# Fitting an antibody to a GIY-YIG domain

How do you grip a surface that mixes oily side chains with charges? This site, on a GIY-YIG domain-containing protein from Pseudomonadota, spreads leucines, aromatic rings and polar groups across helices, strands and loops. An antibody Fv has to cover the greasy parts without leaving polar groups buried and unpaired.

Target: MQKQPCVYFLSSVNKNALYIGVTSNLKKRVWLHKSNAVNGFSKRYQTHELIYFELYSTMDLAIAREKQVKKWRRQWKNELVDTHNPEWLDLYLSL

Starting Fv: VH: QVHLQQSGAELMKPGASVKISCKATGYTFTNYAIEWVKQRPGHGLEWLGEILPRIGITHYNEKFKGKATFTTDTSSNTAYMQLSSLTSEDSAVYYCSRGRFLIQMEYWGQGTSVTVSS VL: DIVMTQATPSIPVTPGESVSISCRSNKSLTYGNGLTFLYWFLQRPGQSPRLLIFRASNRASGVPDRFSGSGSGTAFTLRISRVEAADVGIYFCLQSLQRPATFGAGTKLELK

Predicted starting complex, target first:
């Protein structure tokens, strides 16, 4: 099974909480979030909606991007989603 | 009806700068990225990068970072690209395009020809 | 950068024929169970590019059903059945899996 480095955004249904993560297996990782198998912020705030992601050739590139995006103000993170997925639709079923 | 109207052709001298406009109509300007594409005969199409209009977040193709600068004016629904320090390599047709994640470059402007004379 | 290759620069056709245009990438563009970041564009003479196919096999709005896309991984095909005079132009593939997005060099479709 090939690894695919990825930076991803999860949202709560009410859009108030936004989780930024990095993984090599997006489908499995989002499934773990949706099933509350990941403790911490995602379980506490129910960030289960996959609303955006970016694919990279290496984990180093994905981690660098994740670190960059985590430093953004919430307004900038919202802009990225509002532009590319304005209805904030859950993309999980497209995986 | 989505429409991207670009500014007219430019004849420029080496070393100058030029600014190309792309006026958007028929949709909510701040809801889509504007992407820029360069087309030269013999070199095909090259993606220059994108700008997210509401705040102006940019992502440049590293090859063109420093050459191209993207801005927007949301009050006029217009995206801009500035090309600096022009050389003959910058002679091309430049397109703006509108896209979203998963449906890239769905609508295109008519193109702006830039000619840099030696 | 991901390299996109369209090995055939020009294909002469007679109206009514079917034609296939090939595009290859040096890295897989397929993600998950079929999400493929491959796009096809037509640039008619004197015009800007027009999106034909998004995500390898989905026709864009207003594109006739005689255009179809197929392929996955690193190999992709655009098929045009019953070619018409209006189909003349240059066909480009584009990958958007990884930035920078990159285009193939194009395949020109010409009438005999």
């Amino acid at each position: 099974m090939q690894k695919q480095p990825c930076v991803y955004f999860l949202s709560s249904v009410n859009k108030n909480a936004l989780y930024i993560g990095v993984t090599s297996n997006l489908k499995k990782r989002v499934w773990l979030h949706k099933s509350n198998a990941v403790n911490g912020f995602s379980k506490r705030y129910q960030t289960h909606e996959l609303i955006y992601f970016e694919l990279y050739s290496t984990m180093d590139l994905a981690i660098a991007r994740e670190k960059q995006v985590k430093k953004w103000r919430r307004q900038w993170k919202n802009e990225l989603v509002d532009t590319h997925n304005p209805e904030w639709l859950d993309l999980y079923l497209s995986l | 009806q989505v429409h991207l109207q670009q500014s007219g052709a430019e004849l420029m001298k080496p070393g100058a700068s030029v600014k190309i406009s792309c006026k958007a109509t028929g949709y909510t300007f701040t809801n889509y990225a504007i992407e820029w594409v360069k087309q030269r005969p013999g070199h095909g199409l090259e993606w220059l990068g994108e700008i997210l209009p509401r705040i102006g977040i940019t992502h440049y193709n590293e090859k063109f970072k420093g050459k191209a600068t993207f801005t927007t004016d949301t009050s006029s629904n217009t995206a801009y690209m500035q090309l600096s320090s022009l050389t003959s390599e910058d002679s091309a047709v430049y397109y703006c395009s509108r896209g979203r994640f998963l449906i890239q470059m769905e609508y295109w402007g008519q193109g702006t020809s830039v000619t840099v004379s030696s | 950068d991901i390299v996109m290759t369209q090995a055939t620069p020009s294909i002469p056709v007679t109206p009514g024929e079917s034609v296939s245009i090939s595009c290859r990438s040096n890295k897989s563009l397929t993600y998950g169970n079929g999400l493929t970041f491959l796009y096809w564009f037509l640039q008619r003479p004197g015009q800007s590019p027009r999106l034909l196919i998004f995500r390898a096999s989905n026709r864009a709005s207003g594109v006739p059903d005689r255009f179809s896309g197929s392929g996955s991984g690193t190999a992709f095909t655009l098929r045009i059945s019953r070619v018409e005079a209006a189909d003349v132009g240059i066909y480009f593939c584009l990958q958007s899996l990884q930035r920078p997005a990159t285009f193939g060099a194009g395949t020109k479709l010409e009438l005999k």

All structures and binding effects here come from computation, not laboratory measurement. Numbering is sequential along each chain, and antibody residues are labelled heavy or light. Each candidate is built on and compared with the reference, the best design so far.

## Heavy E50V/I57L

In CDR-H2, heavy E50 hydrogen-bonds to target H84, while heavy I57 rests against target W72, W76 and E79. How does changing both rate for binding?

Prediction: harmful, most likely. No reliable pose emerges, so the new contacts are unknown. Valine cannot make the hydrogen bond, but either mutation could be responsible. The starting design remains the reference.

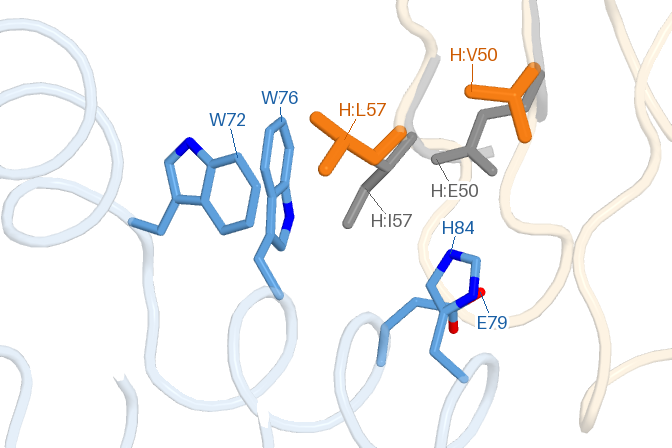
Heavy E50V/I57L, laid onto the earlier pose, near target W72, W76, E79 and H84, with old side chains gray, new ones orange and target residues blue. Throughout, dashed lines are the polar contacts of just the one model drawn; the text follows the consensus of the predictions, so the two can differ.

## Light N33F

Light N33, in CDR-L1, only grazes target K27 and L95. Will the target be held less tightly with phenylalanine here?

Prediction: no, about equally tightly. The new residue leans on both and forms a backbone hydrogen bond with target L95. Extra contacts bring no clear computed gain, and the mutation is dropped.

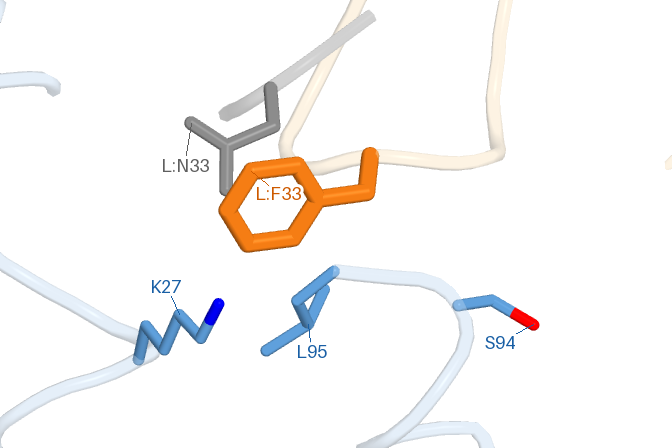
Light N33F with target K27, S94 and L95.

## Heavy N31G

Heavy N31, in CDR-H1, brushes target D82, T83 and P86. Does a glycine variant bind more tightly than the reference?

Prediction: yes, more tightly. Glycine hardly reaches target T83, but heavy R100 now hydrogen-bonds to that residue's backbone, and light N33 to the backbone of target S94. The benefit may be indirect. This becomes the reference.

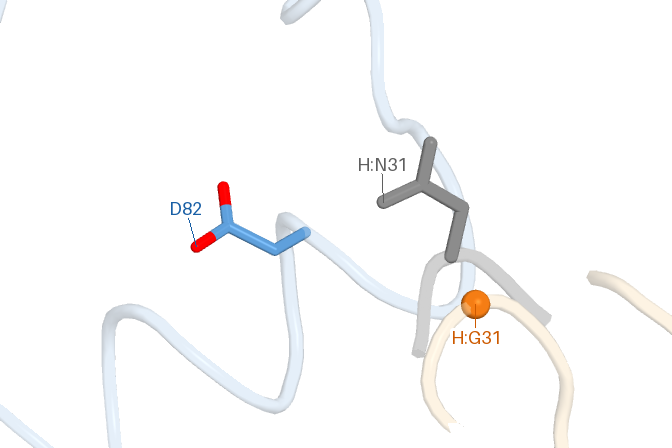
Heavy N31G with target D82.

## Heavy F101I

Heavy F101, in CDR-H3, sits against target F53, H84 and L91, and its backbone hydrogen-bonds to H84. Is isoleucine bad news for binding?

Prediction: yes, bad news. Isoleucine holds on to target H84 and meets Y52, but loses F53 and L91. A shorter, branched side chain probably cannot span this hydrophobic patch. Phenylalanine stays.

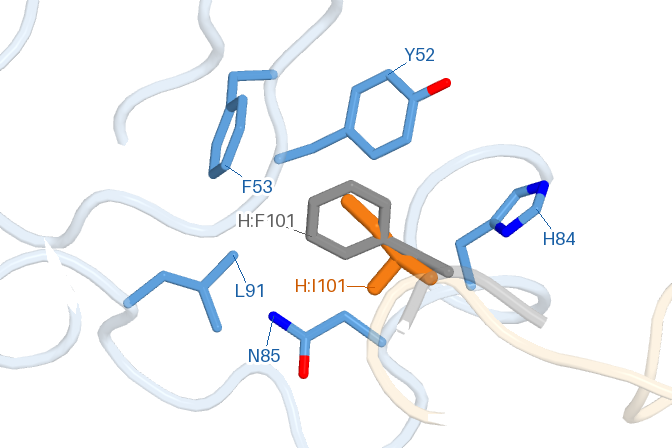
Heavy F101I with target Y52, F53, H84, N85 and L91.

## Light Y31F/R99M

Light Y31 lies against target Q4, L26, F53, L55 and L95. Light R99, in CDR-L3, sits near the like charge of target R65. How does this pair of mutations rate?

Prediction: beneficial, most likely. Phenylalanine keeps the same neighbours, while methionine contacts target Y56 and makes a backbone hydrogen bond with L55. Shedding a hydroxyl and relieving repulsion could each help, though this candidate cannot separate them. Both join the reference.

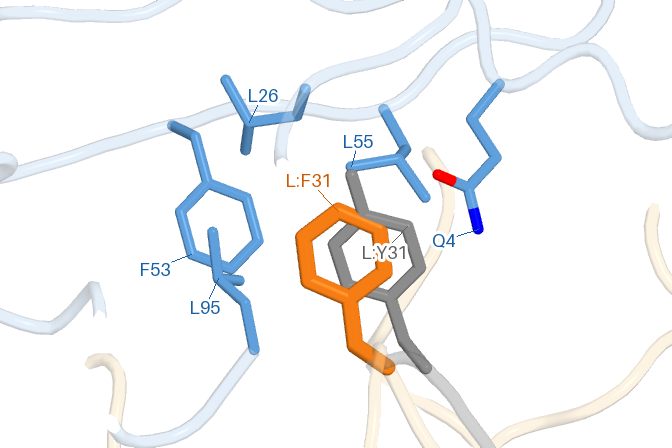
Light Y31F with target Q4, L26, F53, L55 and L95.

## Heavy H59M

Heavy H59, in CDR-H2, hydrogen-bonds to target Y56 and leans on R65. Will methionine loosen the grip?

Prediction: no, it is about as tight. Methionine only skims target Y52, E54 and R65, suggesting that the histidine's contacts contribute little overall. The reference is unchanged.

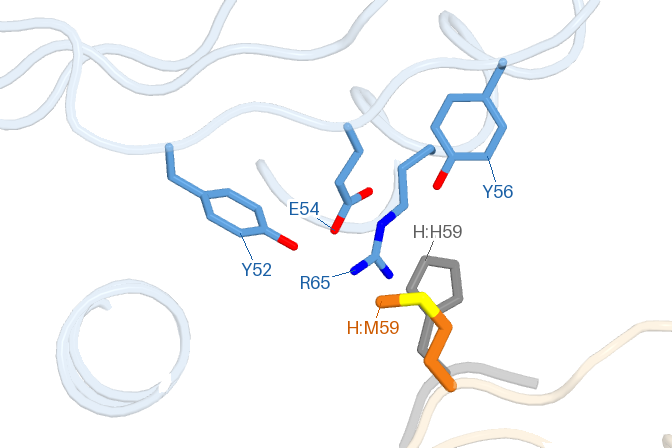
Heavy H59M with target Y52, E54, Y56 and R65.

## Light F31Y

Light F31 touches target Q4, L26, F53, L55 and L95. With light M99 still in place, does restoring tyrosine tighten binding?

Prediction: no, binding is weaker. The ring's neighbours are the same, so the likely cost is placing a hydroxyl in mostly oily surroundings. This isolates a computed preference for phenylalanine, which stays.

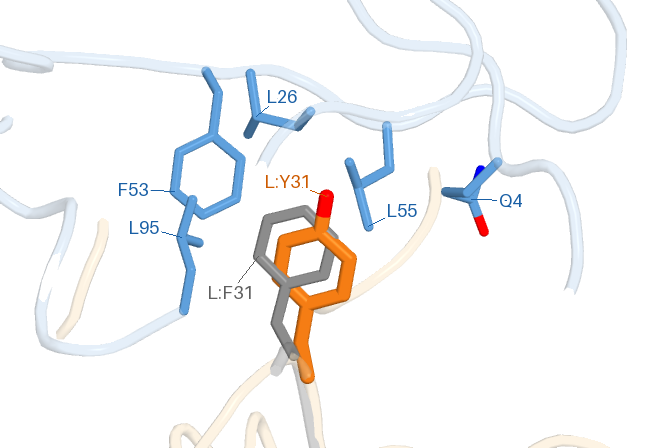
Light F31Y with target Q4, L26, F53, L55 and L95.

## Light G34L/Q98N

Light G34 shares a backbone hydrogen bond with target S94, and light Q98 lies along target L55, Y56 and S57. Is changing both bad news?

Prediction: yes, binding suffers. Leucine keeps the bond and adds contact with target S94, but the shorter asparagine scarcely reaches glutamine's partners. Heavy E50 also loses its bond to target H84. Lost reach may matter, although the blame cannot be divided. Neither mutation is kept.

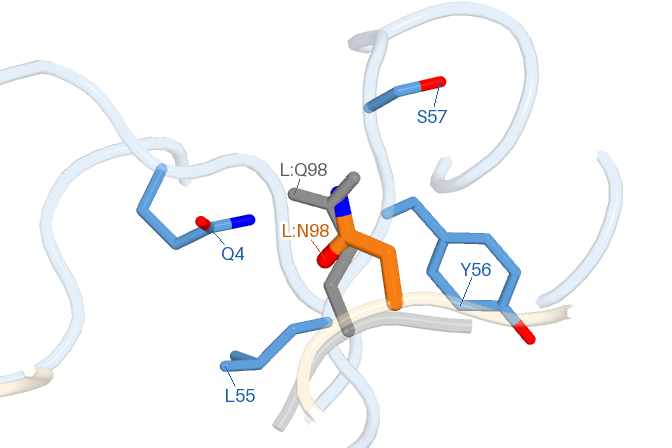
Light Q98N with target Q4, L55, Y56 and S57.

## Heavy G31R

Heavy G31 makes only glancing contact with target T83. How does arginine rate here?

Prediction: neutral, most likely. Arginine is just as detached. Since a large residue does as well as glycine, the earlier gain probably reflects losing asparagine more than making room. Glycine stays.

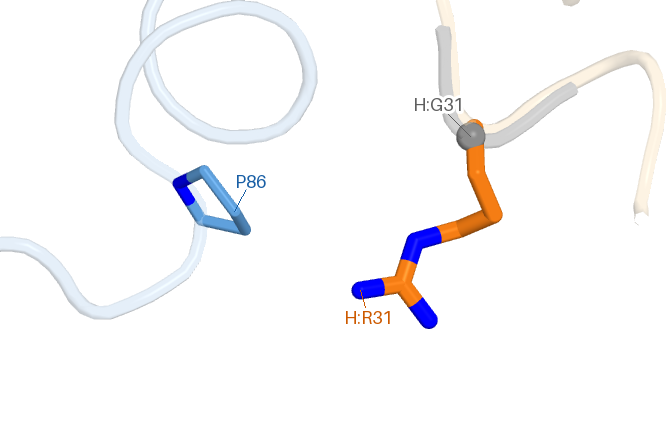
Heavy G31R with target P86.

## Heavy F101Y

Heavy F101 still contacts target F53, H84 and L91. Will the target be bound less tightly once the ring carries a hydroxyl?

Prediction: yes, less tightly. Tyrosine keeps target F53 and H84 as neighbours but loses L91 and the backbone bond to H84. The polar tip may push the ring out of position. The reference stands.

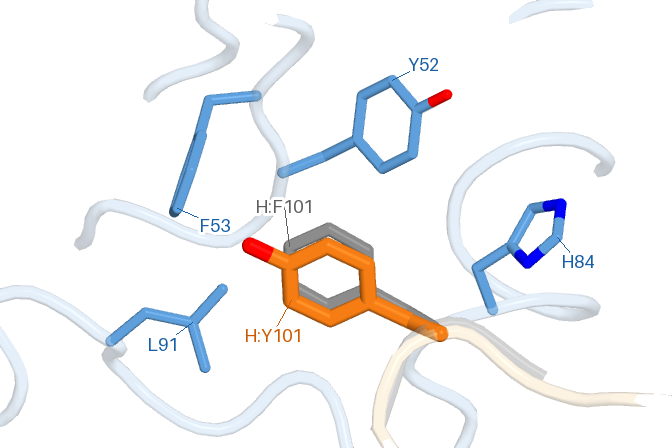
Heavy F101Y with target Y52, F53, H84 and L91.

## Heavy Y32I

Heavy Y32, in CDR-H1, has only faint contact with target T83. Does an isoleucine variant bind more tightly than the reference?

Prediction: no, far more weakly. Its own contact is similarly faint and cannot explain the drop. Heavy F101, however, loses target L91 and its bond to H84, so the tyrosine may brace CDR-H3. It is retained.

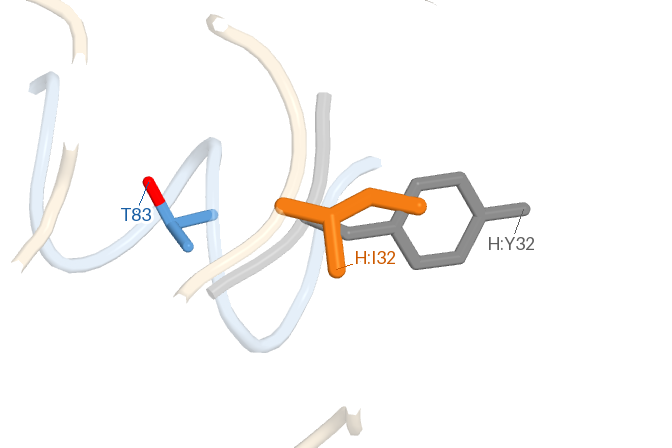
Heavy Y32I with target T83.

## Heavy R100K

Heavy R100, in CDR-H3, hydrogen-bonds to the backbone of target T83 and rests on H84 and P86. Is lysine bad news?

Prediction: yes, it weakens binding. Lysine keeps the charge but only grazes target T83 and H84. Arginine's broad, flat tip probably supplies packing and hydrogen bonding that charge alone cannot. Arginine stays.

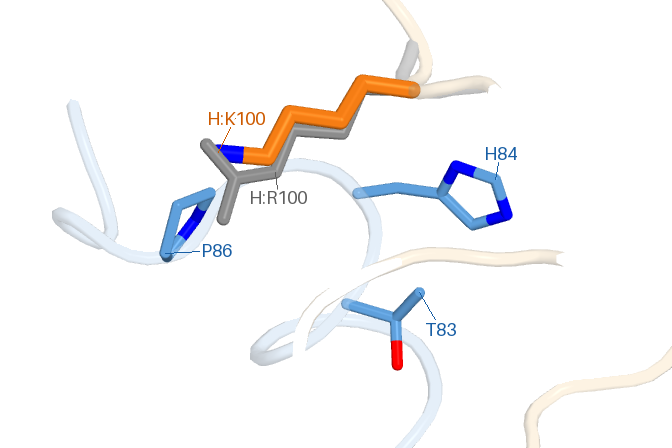
Heavy R100K with target T83, H84 and P86.

## Heavy T58A/F101M

Heavy T58, in CDR-H2, has no lasting target contact, while heavy F101 meets target F53, H84 and L91. How does this combination rate?

Prediction: beneficial, most likely. Alanine also stays clear of the target. Methionine preserves the ring's contacts and the backbone bond, and adds target Y52. Its flexible, nonpolar chain may fit the patch better, but an indirect contribution from alanine is possible. Both enter the reference.

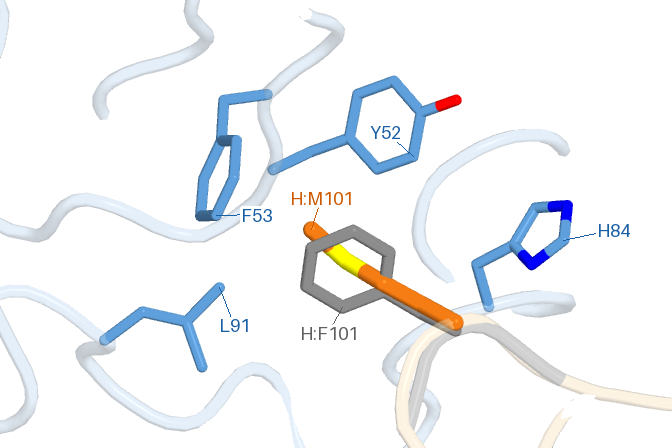
Heavy F101M with target Y52, F53, H84 and L91.

## Light G32F

Light G32, in CDR-L1, just brushes target S94 and L95. Will phenylalanine leave the target less tightly bound?

Prediction: no, much more tightly. The ring settles against target L26, K27 and Y92, probably covering surface that glycine left open. Light N33 gains a hydrogen bond to the backbone of target L91. Although light F31 loses target Q4 and L55, and heavy M101 loses target L91, this becomes the reference.

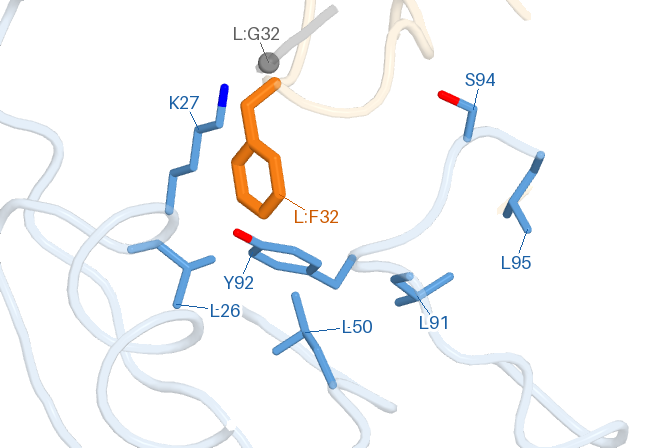
Light G32F with target L26, K27, L50, L91, Y92, S94 and L95.

## Heavy R54A with light F32G

Heavy R54, in CDR-H2, forms a salt bridge with target E79, and light F32 contacts target L26, K27 and Y92. Does trimming both give tighter binding?

Prediction: no, far weaker, with no dependable pose to inspect. Removing the ring undoes the previous gain, so the salt bridge's own worth remains unknown. Both residues stay.

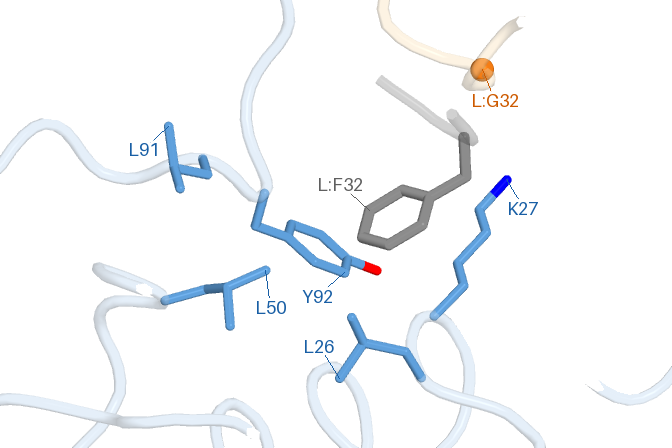
Light F32G, laid onto the earlier pose, with target L26, K27, L50, L91 and Y92.

## Light F32D

Among light F32's partners, target L26, K27 and Y92, is a positively charged lysine. Is aspartate bad news here?

Prediction: yes, very bad news. Aspartate touches target K27 and hydrogen-bonds to the backbone of L26 and K27, but loses Y92. These polar contacts apparently cannot replace a large hydrophobic face. Phenylalanine is kept.

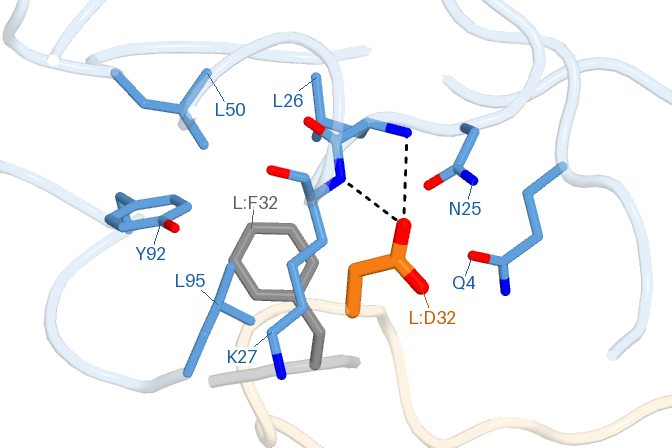
Light F32D with target Q4, N25, L26, K27, L50, Y92 and L95.

## Light N33T

Light N33 now hydrogen-bonds to the backbone of target L91. How does threonine rate?

Prediction: harmful, most likely. Threonine lies against target Y92 but loses the bond. Phenylalanine was tolerated here before that bond formed, so asparagine's value may depend on having light F32 next door. The reference holds.

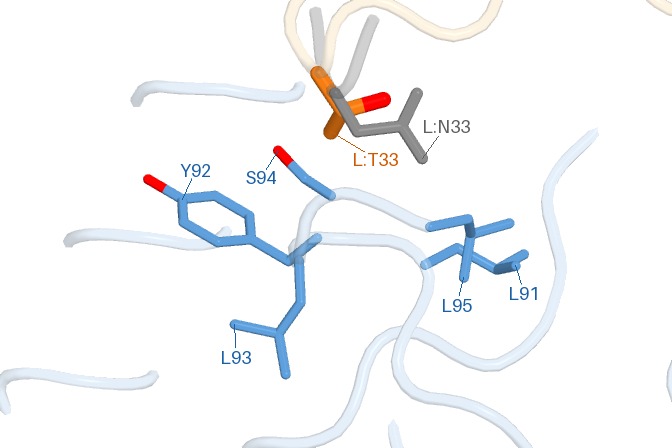
Light N33T with target L91, Y92, L93, S94 and L95.

## The final design

The best design carries heavy N31G/T58A/F101M and light Y31F/G32F/R99M. It is predicted to bind far better than the start, with a confidently modelled interface.

Final Fv: VH: QVHLQQSGAELMKPGASVKISCKATGYTFTGYAIEWVKQRPGHGLEWLGEILPRIGIAHYNEKFKGKATFTTDTSSNTAYMQLSSLTSEDSAVYYCSRGRMLIQMEYWGQGTSVTVSS VL: DIVMTQATPSIPVTPGESVSISCRSNKSLTFFNGLTFLYWFLQRPGQSPRLLIFRASNRASGVPDRFSGSGSGTAFTLRISRVEAADVGIYFCLQSLQMPATFGAGTKLELK

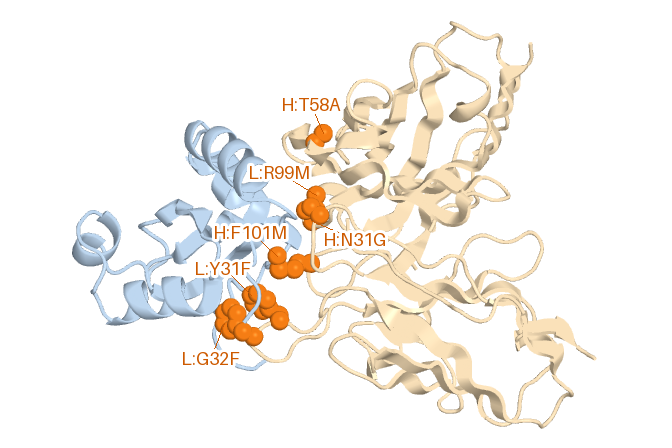
The final complex, with the target pale blue, the binder pale orange and side chains that differ from the start as orange spheres.

## What this target wants

The predictions favor hydrophobic coverage from CDR-L1: phenylalanine at light 32, against target L26, K27 and Y92, and at light 31, against target L26 and F53. Beside them, asparagine at light 33 reaches the target backbone.

Around target H84, they favor arginine at heavy 100 and a long nonpolar side chain at heavy 101, where methionine does best when paired with heavy A58. Heavy Y32 appears to support this arrangement.

Heavy E50, R54 and I57 and light Q98 and M99 also contact the target in the model, but none is changed alone, so their individual importance is uncertain. Heavy 59 tolerates methionine, and heavy 31 does better with glycine or arginine than with asparagine.

The computed results argue against tyrosine at light 31, isoleucine or tyrosine at heavy 101, lysine at heavy 100 and threonine at light 33. The steepest single-mutation losses in predicted binding come from aspartate at light 32 and isoleucine at heavy 32.